The target was TsaE, a tRNA threonylcarbamoyladenosine biosynthesis protein from Pseudomonadota: MSHLIAAPDEVSLRALGRTFAAVLAPGDVVYLEGELGAGKTVFVRGILSGMGYSGVVVSPTYTLAEEYPTAAGPVVHYDLYRLQSPHELELLGMREHADGRRICLIEWPGRGQGHLPDATWVVTLCYADKGRAIAFTGQRPLPQSLAGDT

The starting design was a 63-residue minibinder: MKKEKRFFVDLIAVRAKDGRPLVRLLAIVKESEISDVIKDFIKDVKKFGEPIIVKARIILVEE

Predicted starting complex, target first:
């Protein structure tokens, strides 16, 4: 199912990420699609907040993956923009995904094509006249809070 | 073909008081970028505002 939701500013985009966190469970794989600067990282910070992570969200230059402990288990944020070879995903712990213990949030999934687990959710962030428009596509129904109904 | 040496950098910040993990960062970078990754990570981790132990593994990536 696919829904389009408006996020007119960063505060609303982060809040949307917090709400989306409620549908996530260990083993979920989220592909985050959208142009550079579309707000993927802001959305990820919202998800982490919704998972109960209250610590420092790191953003060093050159990062490919960040792991955050949460009550629901590890949440791993992959940013594959700088990935030079899909085989490097093994060093980043991608194969441990099969254990079903982590939630994976993957920016730039095309860089890892052929070496990523299948997505359980695809989230697409697009520029809009005011802020962003976000599309959710998943294998499970969205809760009413994210259904995009008026 | 030129192939630059690259290193797997695995940084874990743990709370000094009890050793609980707070955040982990993974990067694959050139040798010349290793110190920048560590410095940037330490700058972010200082924001926790309490004593933090940073553990690092730095591993040459073989081709």
């Amino acid at each position: 199912m696919s829904h389009l939701i408006a996020a007119p500013d960063e505060v609303s985009l982060r809040a949307l990420g917090r709400t989306f966190a409620a549908v996530l469970a260990p083993g979920d794989v989220v592909y985050l699609e959208g142009e550079l600067g579309a707000g993927k990282t802001v959305f990820v910070r919202g998800i982490l907040s919704g998972m109960g992570y209250s610590g420092v969200v790191v953003s060093p230059t050159y990062t490919l993956a960040e792991e955050y402990p949460t009550a629901a288990g590890p949440v791993v944020h992959y940013d594959l923009y700088r990935l030079q070879s899909p085989h490097e995903l093994e060093l980043l712990g991608m194969r441990e995904h099969a254990d079903g213990r982590r939630i994976c949030l993957i920016e730039w999934p095309g860089r890892g094509q052929g070496h990523l687990p299948d997505a359980t959710w695809v989230v697409t962030l697009c520029y809009a006249d005011k802020g962003r428009a976000i599309a959710f596509t998943g294998q499970r129904p969205l809760p009413q809070s994210l259904a995009g109904d008026t | 073909m030129k192939k630059e040496k690259r290193f797997f950098v695995d940084l874990i910040a743990v709370r000094a008081k009890d050793g609980r993990p707070l955040v982990r960062l993974l990067a694959i970078v050139k040798e010349s970028e290793i110190s920048d990754v560590i410095k940037d990570f330490i700058k972010d981790v200082k924001k926790f505002g309490e004593p933090i132990i940073v553990k690092a593994r730095i591993i040459l990536v073989e081709e």

The site centred on a target strand running from Leu64 to Pro69. On one side lay a loop carrying Val56, Val58 and Tyr62, and on the other a helical patch with Glu88, Leu91 and Leu92. The binder's second strand paired with the target strand through the backbones of Arg24 and Leu26, its first helix lay along the loop, and its first strand reached the helical patch.

The structures and binding effects described here, however plausible, were computed and not measured. Every replacement was in the binder, and each mutant was compared with its parent, the best design up to that point.

## Mutant 1: positions 22, 23, 24 and 33

Leu22 to Gln, Val23 to Ile, Arg24 to Lys and Glu33 to Arg together made predicted affinity fall sharply. No reliable binding mode emerged. In the parent, Arg24 and Glu33 formed salt bridges with the target's Glu67 and Arg82. Facing Arg82 with another arginine may have been repulsive, but the replacements could not be judged separately.

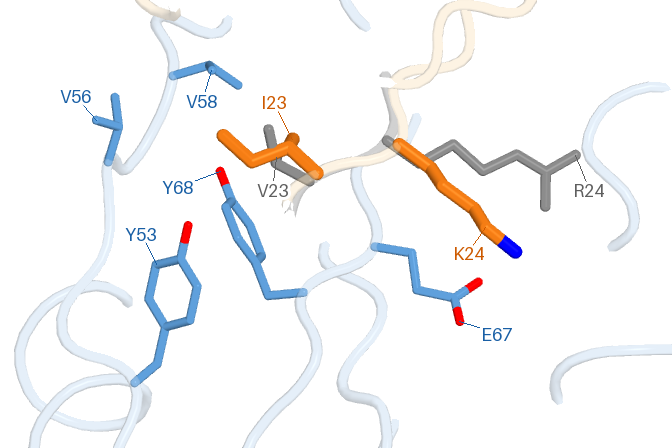
Val23 to Ile and Arg24 to Lys near the target's Val58, Glu67 and Tyr68, with old side chains gray, new ones orange and target residues blue. In every panel, a dashed line is a polar contact in that particular model; only those that persist from model to model count as bonds in the text.

## Mutant 2: position 27

Ala27 to Gln was predicted to diminish binding greatly. The alanine had only grazed the target, whereas glutamine pressed against its Tyr62 and Thr63 and hydrogen-bonded to the Tyr62 backbone. Elsewhere, binder Phe8 gained target Leu92, but Leu26 lost it, and Arg6 lost its hydrogen bond to target Gln84. The longer side chain probably disturbed how the binder sat.

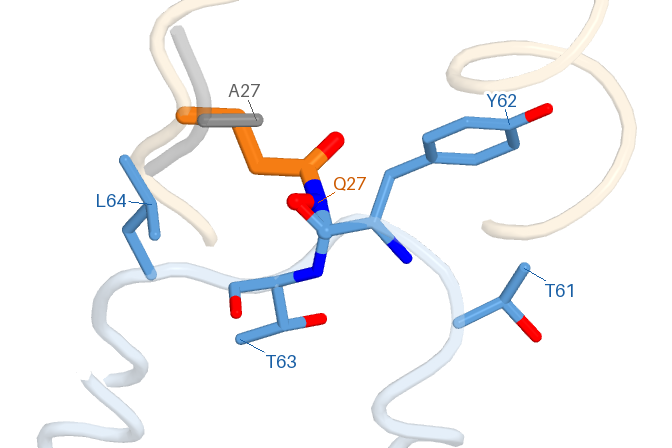
Ala27 to Gln beside the target's Tyr62, Thr63 and Leu64.

## Mutant 3: positions 26, 36, 37 and 40

Predicted affinity dropped steeply with Leu26 to Thr, Asp36 to Val, Val37 to Asn and Asp40 to Tyr. Threonine preserved the backbone pairing but lacked leucine's packing against target Ala65 and Leu92. Positions 36 and 37 largely let go of target Tyr62, and Arg24 lost its salt bridge. New contacts from Asn37 and Tyr40 around target Thr61 apparently did not compensate.

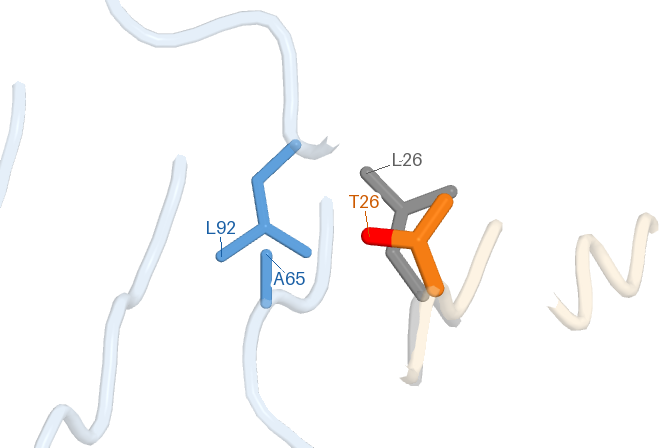
Leu26 to Thr with the target's Ala65 and Leu92.

## Mutant 4: position 27

With Ala27 to Phe, predicted affinity fell. The ring lay against target Tyr62 and Thr63, and binder Leu25 picked up target Glu66. However, binder Val23 and Phe41 came away from target Val58, and the Glu33 salt bridge broke. Since both a polar and an aromatic side chain had fared badly here, size was the likely problem.

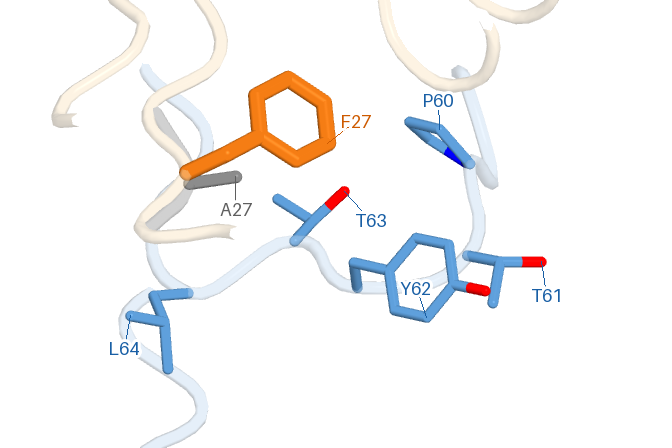
Ala27 to Phe beside the target's Thr61, Tyr62 and Thr63.

## Mutant 5: positions 25, 40, 44 and 48

The combination of Leu25 to Lys, Asp40 to Asn, Asp44 to Asn and Phe48 to Leu was predicted to diminish binding severely. Lysine kept leucine's contact with target Thr63 and added hydrogen bonds to it and to the Ser59 and Thr61 backbones. Asn44 lost the aspartate's bond to Ser59, and Leu48 no longer covered target Gly55. Burying a charge at position 25 may have cost more than the new bonds repaid.

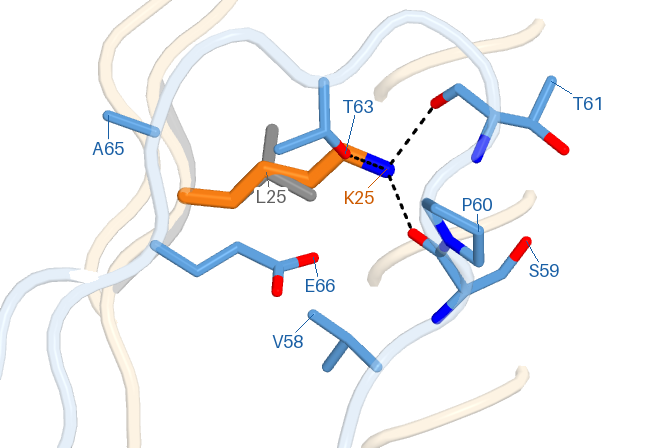
Leu25 to Lys among the target's Ser59, Thr61 and Thr63.

## Mutant 6: position 33

Glu33 to Asp left predicted affinity essentially unchanged. The shorter acid still rested on target Tyr62 but no longer bridged to Arg82. That salt bridge seemed to be worth little, as is common where water competes for the charges.

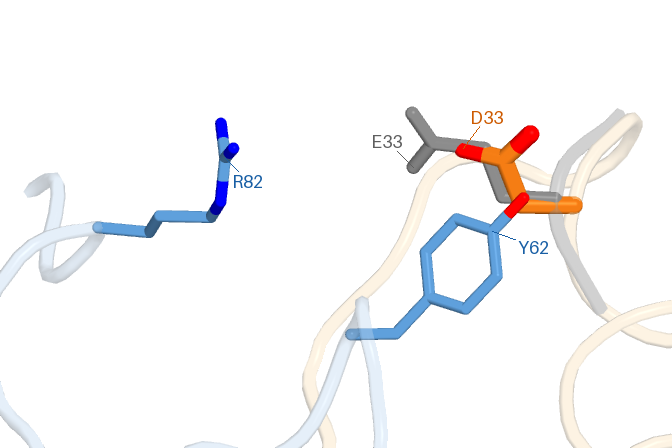
Glu33 to Asp with the target's Tyr62 and Arg82.

## Mutant 7: positions 23, 33, 40 and 44

Val23 to Ile, Glu33 to Asp, Asp40 to Glu and Asp44 to Thr lowered predicted affinity. Ile23 kept valine's partners, and Glu40 settled against target Thr61 and Tyr62. Thr44 gained target Val56 but gave up the Ser59 hydrogen bond, while binder Phe41 lost target Val58. Asp33 had been harmless alone, so a poorer fit along the target loop was a plausible cause.

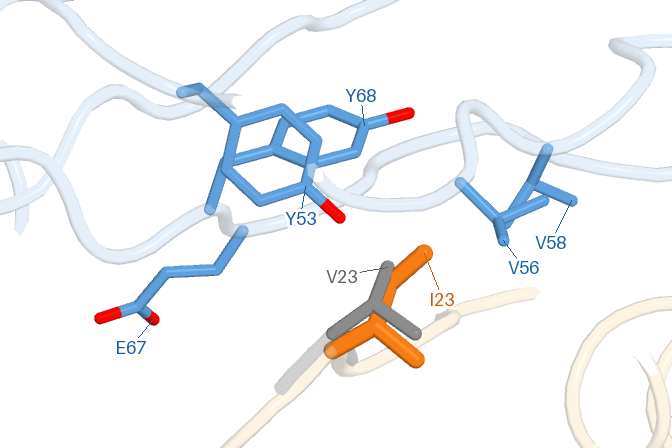
Val23 to Ile near the target's Val58 and Tyr68.

## Mutant 8: positions 8, 27, 28 and 29

Phe8 to Tyr, Ala27 to Leu, Ile28 to Ser and Val29 to Asn brought a large fall in predicted affinity. The complex could not be modelled with confidence. The parent's Ile28 had nestled among target Leu64, Glu88 and Leu91, and Val29 against Tyr62. Small polar side chains would be poor substitutes there, and position 27 had again been enlarged.

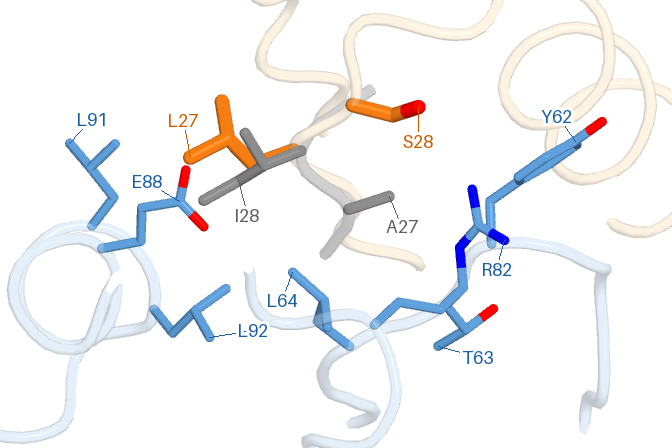
Ile28 to Ser and Ala27 to Leu, superimposed on the parent's pose, with the target's Tyr62, Leu64 and Leu91.

## Mutant 9: positions 24, 25, 28 and 48

Arg24 to Asn, Leu25 to Phe, Ile28 to Arg and Phe48 to Ser were predicted to diminish binding drastically. The binder's placement was again uncertain. The replacements removed the charge facing target Glu67, put a charge beside the target's leucines and took away the ring over its Gly55 and Val56. Any of these could have contributed.

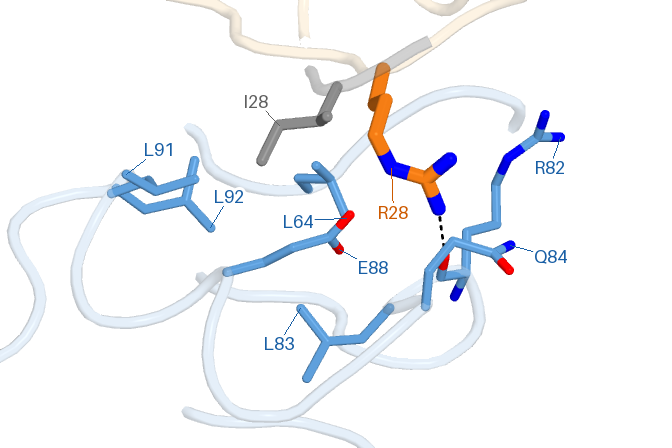
Ile28 to Arg with the target's Leu64, Glu88, Leu91 and Leu92.

## Mutant 10: position 48

Predicted affinity held steady with Phe48 to Tyr. The ring still covered target Gly55 and Val56, and tyrosine added hydrogen bonds to Tyr53 and the Val56 backbone, while binder Ile28 slipped off target Leu91. Either aromatic residue appeared adequate, and the starting design remained the parent.

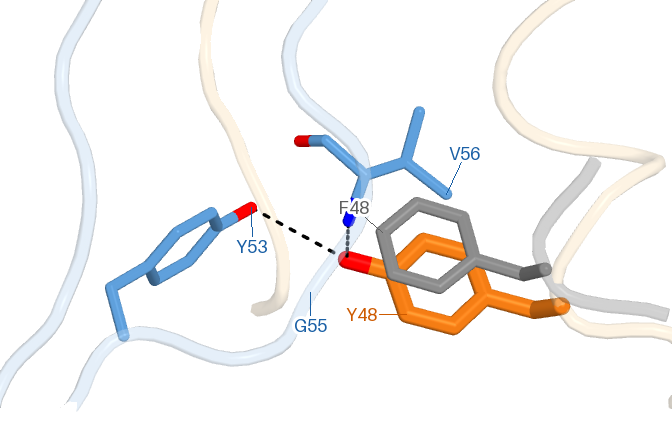
Phe48 to Tyr with the target's Tyr53, Gly55 and Val56.

## Mutant 11: position 26

Leu26 to Met was predicted to boost binding, and this mutant became the parent. Methionine made the same backbone bonds to target Leu64 and Ala65 and touched the same Ala65 and Leu92, so the contacts did not explain the gain. Its flexible, unbranched chain may have fitted this nonpolar surface more comfortably, with a reach that threonine had lacked.

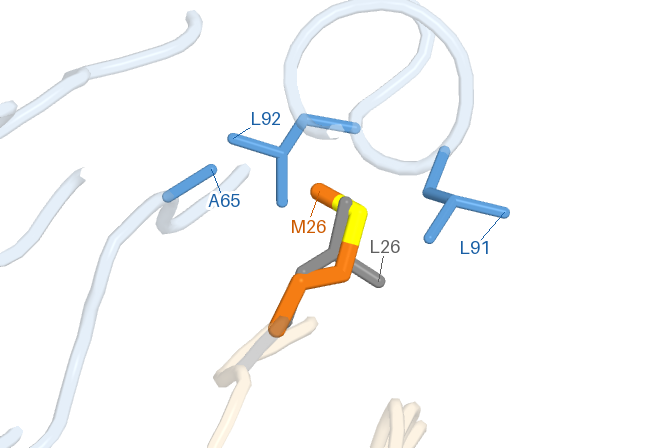
Leu26 to Met with the target's Ala65, Leu91 and Leu92.

## Mutant 12: positions 8, 21, 30 and 40

With Phe8 to Leu, Pro21 to Phe, Lys30 to Tyr and Asp40 to Glu, predicted affinity rose, and all four joined Met26 in the new parent. Proline had only brushed target Pro69, whereas Phe21 lay across both Pro69 and Glu67. Glu40 reached far enough to hydrogen-bond to target Thr61, Leu8 kept the contact with Leu91, and Tyr30 just skimmed Gln84.

Binder Ile28 also gained target Leu92, although Leu22 lost its backbone bond to target Tyr53 and Lys47 left target Val56. Aromatic rings stack well on proline, which made Phe21 an attractive explanation, but no replacement was tested alone.

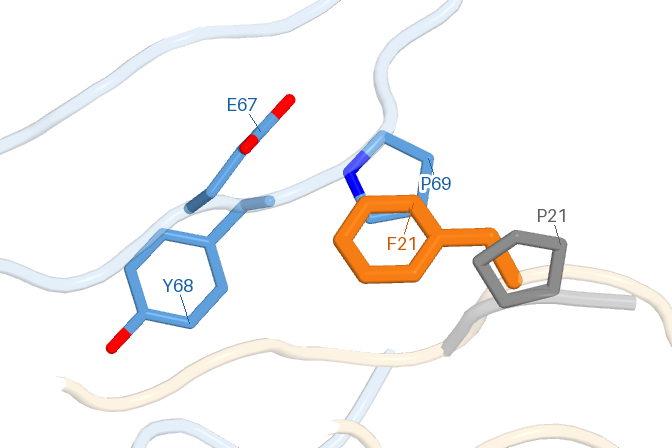
Pro21 to Phe with the target's Glu67, Tyr68 and Pro69.

## Mutant 13: position 28

Ile28 to Tyr reduced predicted affinity. Tyrosine retained target Leu64, Glu88 and Leu91 but missed Leu92. A compact aliphatic side chain probably suited this recess better than a flat ring with a polar tip, in keeping with the serine and arginine mutants.

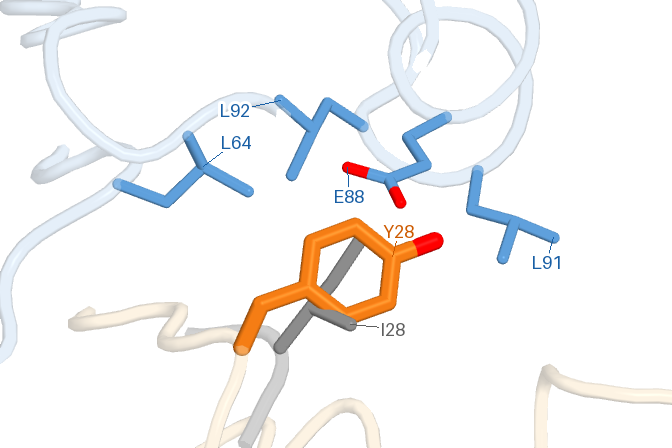
Ile28 to Tyr among the target's Leu64, Glu88, Leu91 and Leu92.

## Mutant 14: position 33

Glu33 to Gln made no appreciable difference to predicted affinity. Glutamine stayed on target Tyr62 without the Arg82 salt bridge, and binder Ile28 lost target Leu91. As with aspartate, the ion pair looked dispensable. The parent kept Glu33.

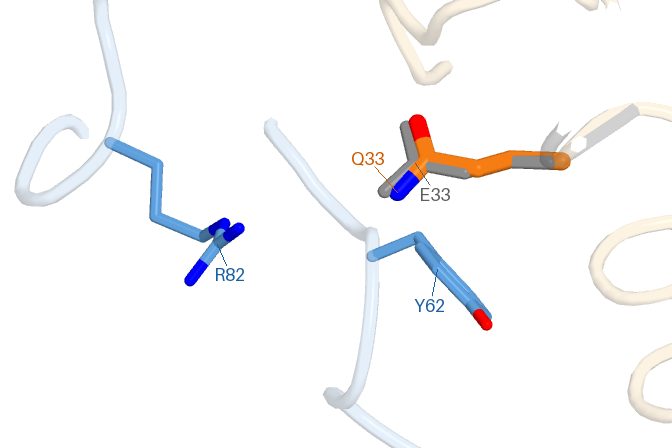
Glu33 to Gln with the target's Tyr62 and Arg82.

## Mutant 15: positions 8, 24, 25 and 30

Predicted affinity fell a long way after Leu8 to Met, Arg24 to Lys, Leu25 to Glu and Tyr30 to Phe. Met8 still met target Leu91, and Phe30 made no lasting contact. Lys24 kept the backbone pairing with target Glu67 but not the salt bridge. Glu25 hydrogen-bonded to target Thr63, yet placed a charge against Val58 where leucine had been. Both the lost bridge and the cost of burying an acid may have mattered.

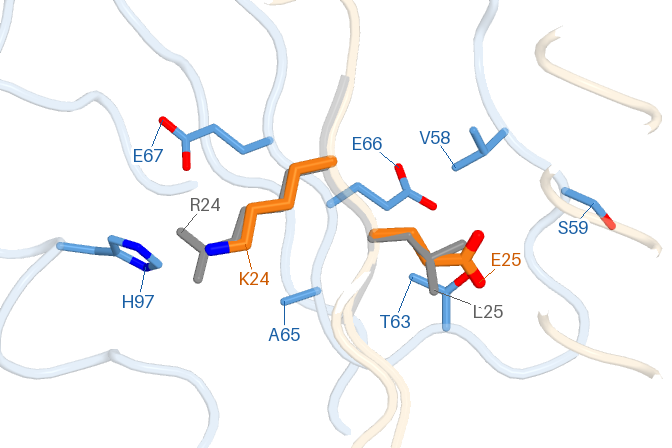
Leu25 to Glu and Arg24 to Lys with the target's Val58, Thr63 and Glu67.

## Mutant 16: positions 6, 21, 27 and 28

Arg6 to Gln, Phe21 to Tyr, Ala27 to Met and Ile28 to Gly were predicted to diminish binding heavily. No trustworthy complex was obtained. Glutamine could not reproduce the arginine's salt bridge to target Glu88, and methionine probably crowded position 27. Glycine, a poor strand former, left nothing to fill the recess among the target's leucines.

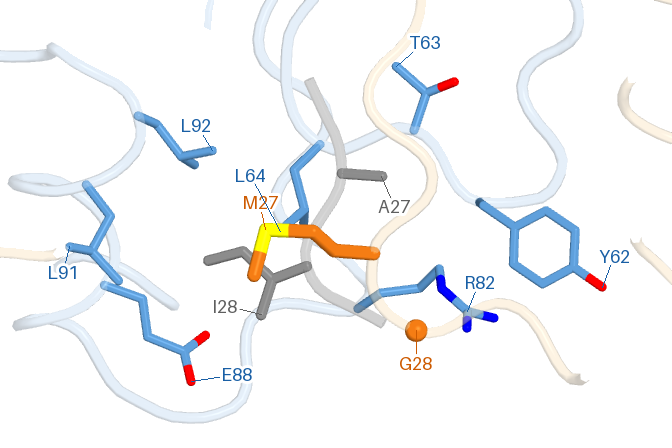
Ile28 to Gly and Ala27 to Met, overlaid on the parent's pose, with the target's Tyr62, Leu64, Leu91 and Leu92.

## Mutant 17: position 22

Leu22 to Lys left predicted affinity about where it was, and the parent was retained. Both side chains only brushed target Tyr53 and Pro69, so this peripheral position seemed to tolerate a charge. Binder Glu40 gained a hydrogen bond to target Ser59, with no evident benefit.

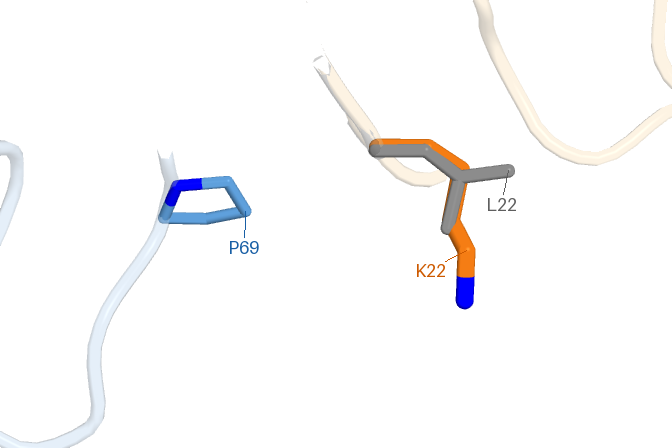
Leu22 to Lys near the target's Pro69.

## The design and its target

The best design overall was mutant 12, with Leu8, Phe21, Met26, Tyr30 and Glu40 replacing the starting residues. Its interface was modelled with confidence, and its predicted affinity exceeded that of the start.

Its sequence was: MKKEKRFLVDLIAVRAKDGRFLVRLMAIVYESEISDVIKEFIKDVKKFGEPIIVKARIILVEE

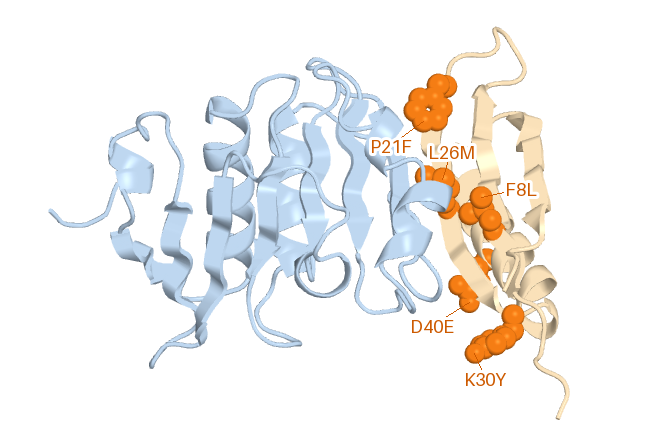
The whole final complex, with the target pale blue, the binder pale orange and the side chains that differ from the start as orange spheres.

The predictions favored a binder strand paired with target Leu64, Ala65 and Glu67 through positions 24 and 26, with nonpolar side chains alongside. Met26 and Ile28, facing the target's leucine patch, and a small Ala27 beside its Tyr62 had the most direct support, from single replacements. Leu25 against target Val58 and Thr63, and Arg24 opposite Glu67, also looked worth keeping, though they were only changed in groups.

Around that core, the favored design placed binder Phe21 on target Pro69, Leu8 on Leu91, Arg6 by Glu88, Glu40 at Thr61 and Asp44 at Ser59. Position 48 accepted Phe or Tyr over target Gly55 and Val56, position 33 accepted Glu, Asp or Gln, and position 22 accepted Leu or Lys. The predictions argued against bulk at position 27, a charge at 25, and tiny, polar or aromatic residues at 28. Extra hydrogen bonds were no dependable route to higher predicted affinity, particularly when they came at the expense of existing packing.